The target is a ryanodine receptor Ryr domain-containing protein from a Pseudomonadota bacterium.

Target sequence: MTEKENNLLEEISKLIHDEWVEWAQQIEHEVADDRKARWQTVYCDYEDLSEEMKEKDRVYGRKVLSMLKDRGIL

Starting minibinder: MVIEKLKKGIKKIKKILAKVENPKDKKYLFEILLAAKIILLVPKKGEADKKKAIELIIEIIKKALENGNVNKKYFKELLEFFEEIKKKV

Structure prediction before any mutation:
Amino acid sequence: MTEKENNLLEEISKLIHDEWVEWAQQIEHEVADDRKARWQTVYCDYEDLSEEMKEKDRVYGRKVLSMLKDRGIL
Amino acid sequence: MVIEKLKKGIKKIKKILAKVENPKDKKYLFEILLAAKIILLVPKKGEADKKKAIELIIEIIKKALENGNVNKKYFKELLEFFEEIKKKV
């Protein structure tokens, strides 16, 4: 990937994570306690995630980036 | 594409998301919300065909109406809103 594409990947991954945190906080009362406990370990900004957890978001980010390219949005 | 109309759409989606309890409503609303925010992000950092991006949002709404067990009133409202944005792009 180019530097431009890598920067976009990081921004998309950050957006996905930060939106997931916001959404998870809205619905946590509907989720089983064991799942809610796992969520607490990632209730932070994307920048504060470990590289392992960032890579999980990057998997989604790469799929989104590929889809945008396939649809001619990028 | 009118950036202010997209921001209005995001606000509308968030209001609906706060009201609904059906998991399928939440799922599709989250997908629509994410798509709208990505569109705002992409124009700031690169080149995008804004019309094609709005069409992606509309596609998600239509899938929810056709294949989801969703509250159709909210999704029809969102469809009309984004179709109007598409006309201006």

All structures and binding effects here are computer predictions, not measurements.

With binder leucine 17 to valine, isoleucine 38 to tyrosine and alanine 48 to tyrosine, does the design still hold onto the target as well as before?

Result: No, it is predicted to hold on less well. Ile38, in the binder's second helix, rests against target Leu15, while Leu17 and Ala48 only graze target Gln26 and Ile73. The variant cannot be placed reliably, so no single replacement can be blamed. The starting design remains the baseline.

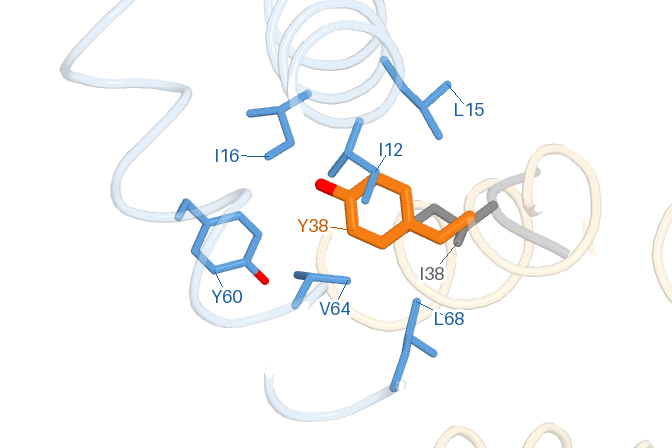
Isoleucine 38 to tyrosine near target Ile12, Leu15 and Val64, with the old side chain gray, the new one orange and target residues blue. Throughout, dashed lines are the polar contacts of just the one model drawn; the text goes by what most predictions agree on, which may be fewer bonds.

What effect do binder leucine 17 to lysine and phenylalanine 30 to serine have on recognition of the target?

Result: Predicted recognition improves. Lys17, in the first helix, forms salt bridges with target Glu19 and Glu22, an acidic patch that plausibly suits it better than leucine. Phe30 lay against target Glu19 and Trp23, whereas the small Ser30 only brushes Glu19. Their separate contributions are unknown, and both enter the baseline.

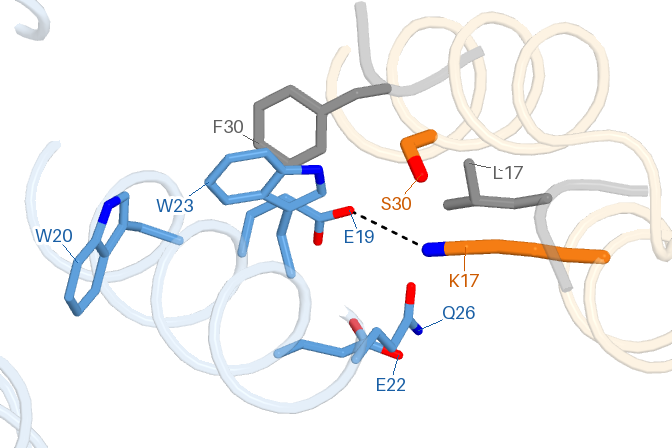
Leucine 17 to lysine and phenylalanine 30 to serine, with target Glu19, Glu22 and Trp23.

Is binder alanine 53 to glycine deleterious to binding?

Result: No, it is predicted to be neutral. Ala53, in the third helix, touches target Ile73, and glycine gives up most of that contact, suggesting that the methyl group contributes little. The baseline keeps alanine.

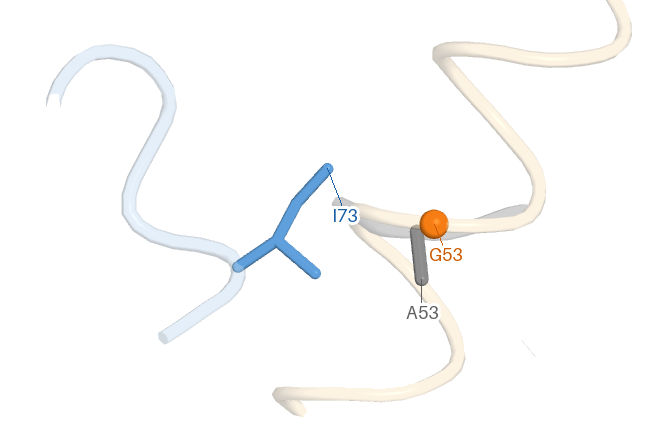
Alanine 53 to glycine beside target Ile73.

Is the variant with binder alanine 53 to valine going to bind worse?

Result: Yes, far worse in the prediction. Alanine fits against target Ile73, but the valine variant has no dependable pose. Since glycine is tolerated, the likely problem is too little room for a branched side chain. Alanine stays.

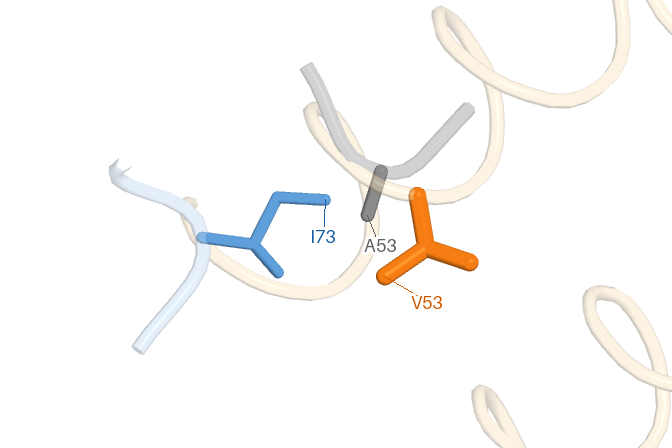
Alanine 53 to valine beside target Ile73.

Compared with the baseline, do binder leucine 41 to valine and lysine 52 to serine improve binding?

Result: No, predicted binding is on a par. Leu41 reaches target Glu11 and Leu15, while the shorter valine keeps only Glu11. Lys52 lies against target Gly72, and serine merely skims Arg71 and Ile73. These lost contacts seem dispensable here, and neither replacement is kept.

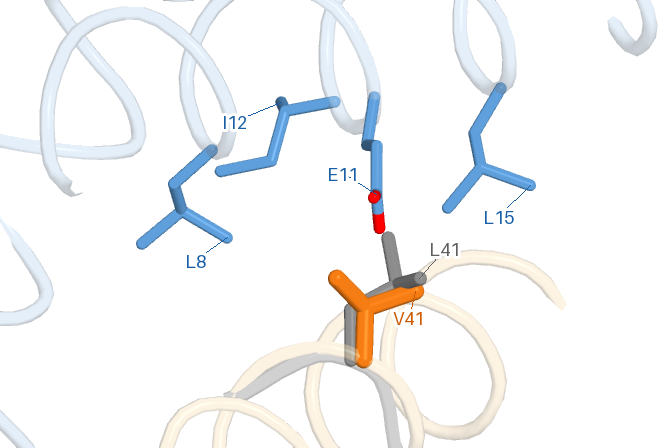
Leucine 41 to valine, with target Leu8, Glu11, Ile12 and Leu15.

How does binder proline 43 to valine alter recognition of the target?

Result: Recognition is predicted to improve. Neither residue touches the target steadily, but nearby binder residues gain contacts: Val42 meets target Leu8, and Lys45 and Glu47 form salt bridges with target Glu11 and Lys4. Binder Ile38 loses target Ile12. Removing proline may let the end of the second helix settle more favorably. Val43 joins the baseline.

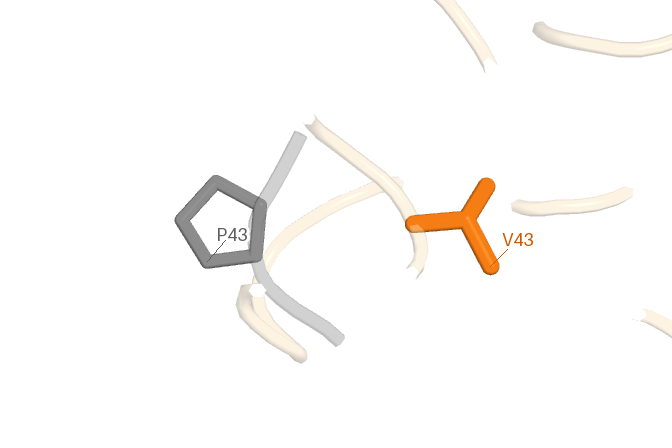
Proline 43 to valine, with the earlier binder superimposed on the variant's pose and no target residue near enough to draw.

With binder lysine 26 to isoleucine, aspartate 49 to asparagine and lysine 52 to arginine, does the design hold on as well as before?

Result: Yes, about as well, by prediction. Position 26 has no steady target contact either way, and Arg52 lies against target Gly72 as lysine did. Loop residue 49 keeps its contact and hydrogen bond with target Ile73. That bond joins the backbones, which may explain why it survives. The baseline is unchanged.

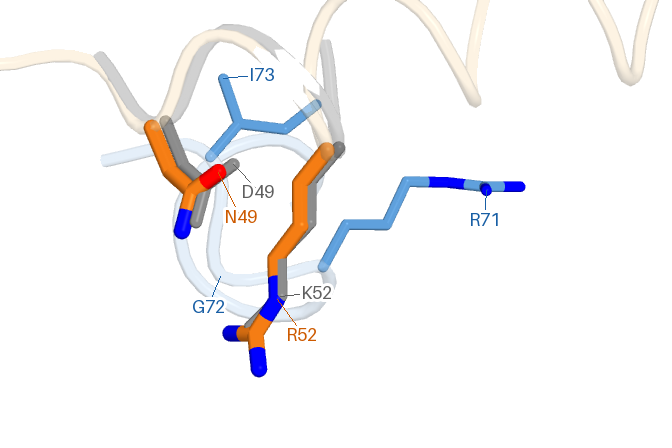
Aspartate 49 to asparagine and lysine 52 to arginine, with target Arg71, Gly72 and Ile73.

Can you explain the effect of binder lysine 17 to arginine on recognition?

Result: Predicted recognition looks essentially the same. In this baseline Lys17 has no steady target contact, while arginine forms a salt bridge with target Glu22. The added bridge brings no clear gain, perhaps because either positive residue suits the acidic surroundings. Lysine stays.

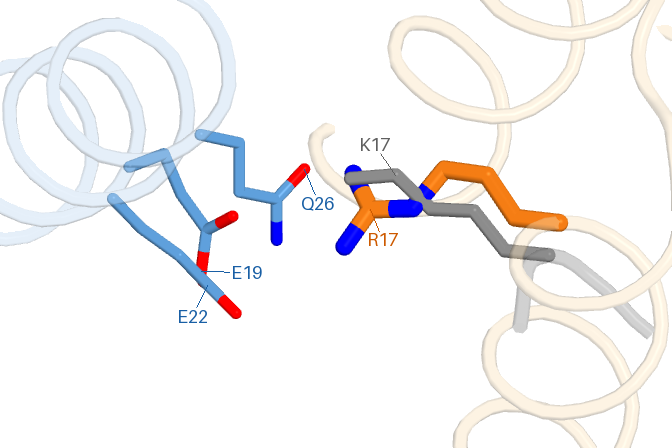
Lysine 17 to arginine, with target Glu19, Glu22 and Gln26.

Are binder leucine 34 to glutamate and leucine 56 to glutamine deleterious to binding?

Result: Yes, they are predicted to be deleterious. Leu34 sits against target Leu15, but glutamate loses that contact and only grazes target Ile16 and Tyr60. Leu56 covers target Met67, Arg71 and Ile73; glutamine adds a hydrogen bond to Arg71 but loses Met67. Polar groups probably suit these oily surfaces poorly, though either replacement could dominate. Both leucines stay.

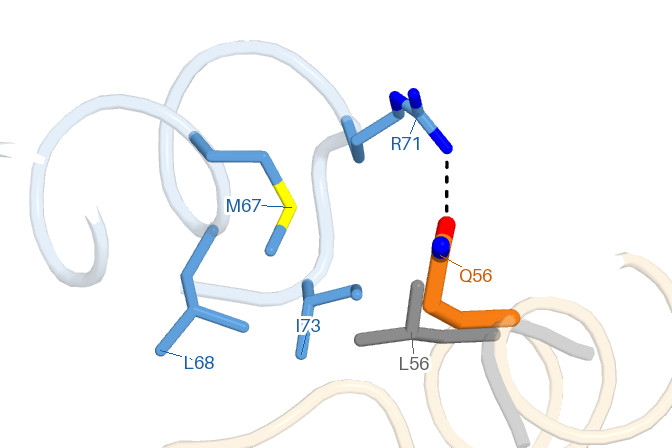
Leucine 56 to glutamine, with target Met67, Leu68, Arg71 and Ile73.

Will the variant with binder leucine 41 to histidine, leucine 56 to tryptophan and glutamate 59 to glutamine bind worse?

Result: Yes, it is expected to bind worse. In this baseline Leu41 touches target Leu8, Glu11 and Ile12, and histidine retains only Glu11. Trp56 keeps leucine's partners and adds target Leu68. Gln59 trades a salt bridge with target Arg71 for a hydrogen bond. Lost hydrophobic contact, extra bulk or lost charge could each be responsible, and none is carried forward.

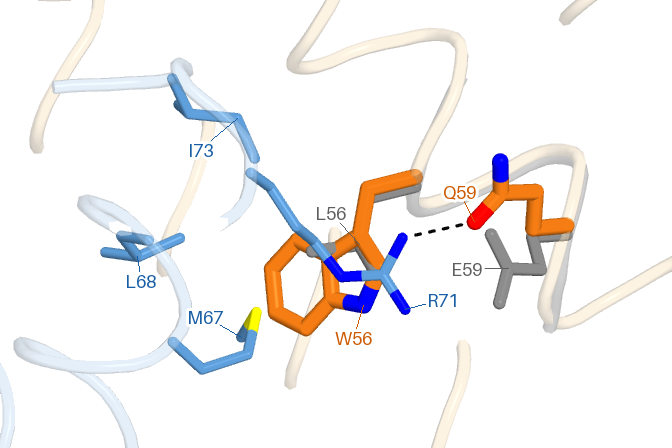
Leucine 56 to tryptophan and glutamate 59 to glutamine, with target Met67, Leu68, Arg71 and Ile73.

Against the baseline, do binder lysine 17 to leucine and valine 43 to proline improve binding?

Result: No, predicted binding declines sharply. Both restore starting residues, and neither position contacts the target steadily before or after. Elsewhere, binder Lys45 loses its bridge to target Glu11, Leu41 loses target Leu8, and Asp49 loses its packing against target Ile73, though Ala53 gains contact there. This fits an indirect role in seating the binder. Lys17 and Val43 stay.

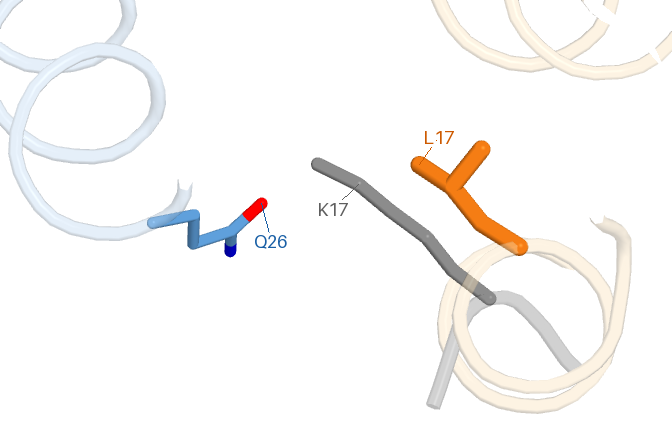
Lysine 17 to leucine near target Gln26.

How does binder phenylalanine 81 to tyrosine alter recognition?

Result: Predicted recognition is essentially unchanged. This position in the fourth helix has no steady target contact with either ring, so the added hydroxyl presumably has little to offer. The baseline keeps phenylalanine.

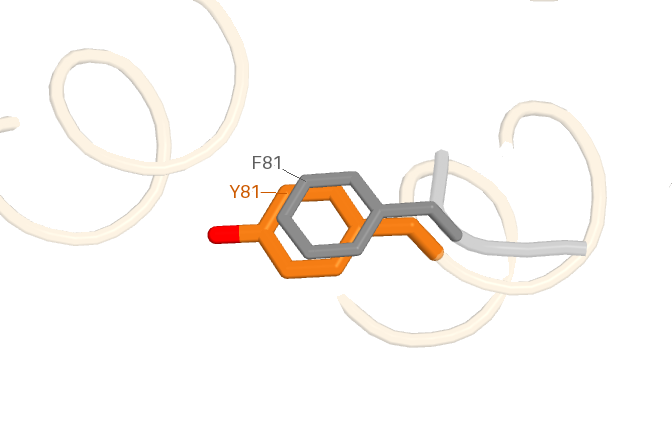
Phenylalanine 81 to tyrosine, with no target residue near enough to draw.

With binder lysine 26 to isoleucine, leucine 33 to alanine and lysine 52 to arginine, does the design still hold on as well?

Result: Yes, and it is predicted to hold on far better. Ile26 meets target Gln26 and Ile27, where lysine had no steady partner. Arg52 adds a hydrogen bond to the backbone of target Gly72. Ala33, like leucine, only brushes target Glu19. Binder Ser30 now rests against Glu19, and Lys17 bridges to target Glu22 and bonds to Gln26, although Val42 loses target Leu8.

Ile26 and Arg52 brought no gain in the earlier round with Asn49, so the difference lies in adding Ala33, keeping Asp49, or both. A smaller residue 33 may let its neighbors approach more closely. All three replacements enter the baseline.

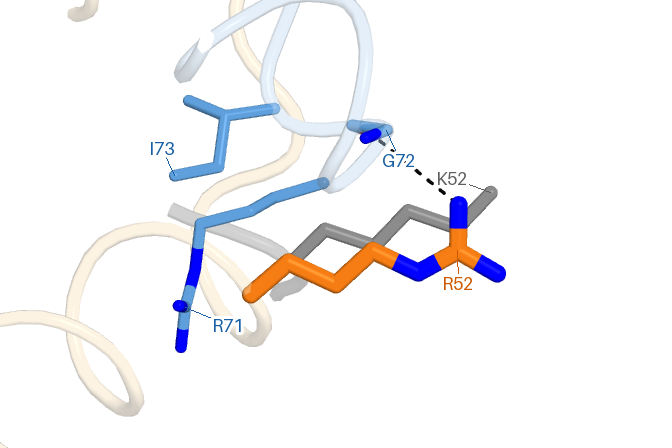
Lysine 52 to arginine, with target Arg71, Gly72 and Ile73.

What does binder isoleucine 38 to tyrosine, on its own, do to recognition?

Result: Predicted recognition suffers greatly. Ile38 now touches target Val64, and tyrosine adds Ile12, Leu15 and Ile16. However, binder Lys17 loses its bonds to target Glu19 and Gln26, Ile26 loses Gln26, and Lys63 approaches the like-charged target Arg71. The large ring may wedge the binder out of position, consistent with the first round. Isoleucine stays.

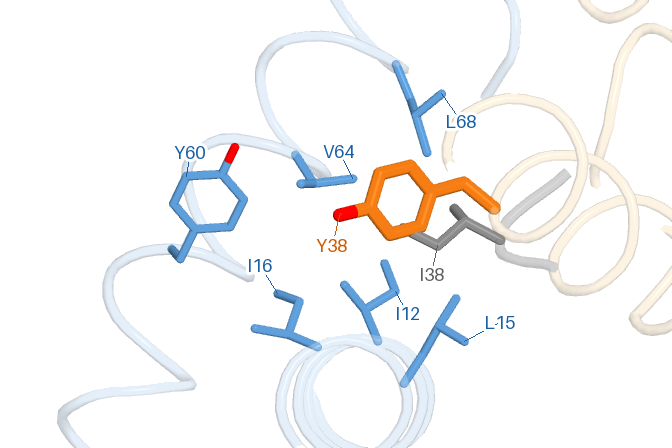
Isoleucine 38 to tyrosine, with target Ile12, Leu15, Ile16 and Val64.

Are binder leucine 34 to isoleucine, leucine 41 to phenylalanine and valine 42 to phenylalanine deleterious?

Result: Yes, strongly so in the prediction. Ile34 keeps target Leu15, Ile16 and Glu19. Phe41 swaps target Leu15 for Ile12, and Phe42 extends beyond target Leu74 to Ile12, Leu65 and Leu68. Meanwhile binder Ser30, Lys37 and Ile39 lose their packing against target Glu19, Leu15 and Ile73, respectively. The rings may crowd the second helix, though no replacement is isolated. The baseline stands.

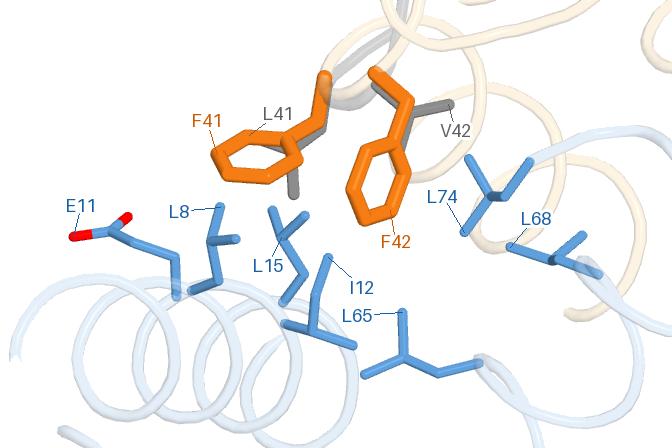
Leucine 41 to phenylalanine and valine 42 to phenylalanine, with target Leu8, Ile12, Leu68 and Leu74.

Is the variant with binder alanine 33 to methionine and leucine 56 to isoleucine going to bind worse?

Result: Yes, worse, according to the prediction. Met33 presses against target Glu19, which alanine only brushed, and Ile56 keeps leucine's partners. Binder Ser30 loses Glu19, while Ile39 and Asp49 lose packing against target Ile73. Added bulk at 33 or altered branching at 56 could shift the fit. Neither is kept.

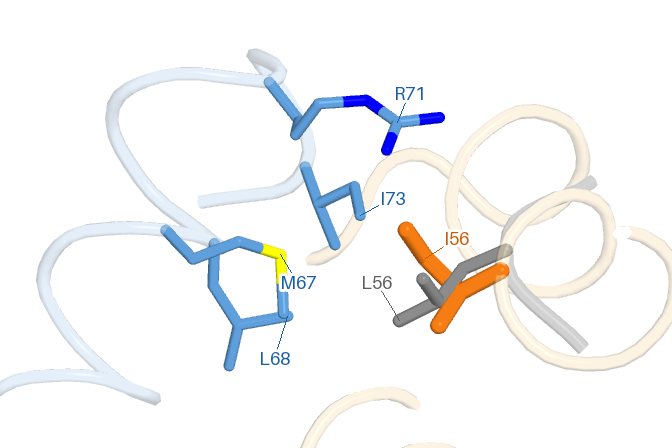
Leucine 56 to isoleucine, with target Met67, Leu68, Arg71 and Ile73.

The best design, predicted to bind far better than the start, carries Lys17, Ile26, Ser30, Ala33, Val43 and Arg52.

Final sequence: MVIEKLKKGIKKIKKIKAKVENPKDIKYLSEIALAAKIILLVVKKGEADKKRAIELIIEIIKKALENGNVNKKYFKELLEFFEEIKKKV

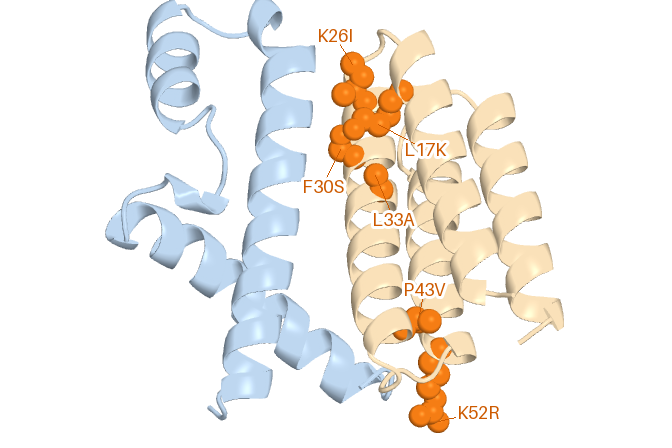
The final complex, with the target pale blue, the binder pale orange and side chains that differ from the start as orange spheres.

What does this target want from a binder?

The predictions favor moderately sized hydrophobic side chains at the center. Binder Leu34, Ile38 and Leu41 cover target Leu8, Leu15, Ile16 and Val64, while binder Ile39, Val42 and Leu56 meet target Ile73, Leu74 and Met67.

Around these, the favored design matches charges: binder Lys17 and Lys37 face the target's Glu19 and Glu22 patch, Lys45 faces Glu11, Glu47 faces Lys4, and Glu59 faces Arg71. Binder Asp49 and Arg52 hydrogen-bond to the backbone of target Ile73 and Gly72, and binder Ile26 rests on target Gln26 and Ile27.

The predictions also favor small residues at binder positions 30, 33 and 53, and valine over proline at 43. They argue most directly against tyrosine at 38 and valine at 53. From combined replacements, they less certainly discourage aromatic rings at 41, 42 and 56 and polar residues at 34 and 56. Extra contacts at one position appear to be a poor trade when they unseat the rest of the interface.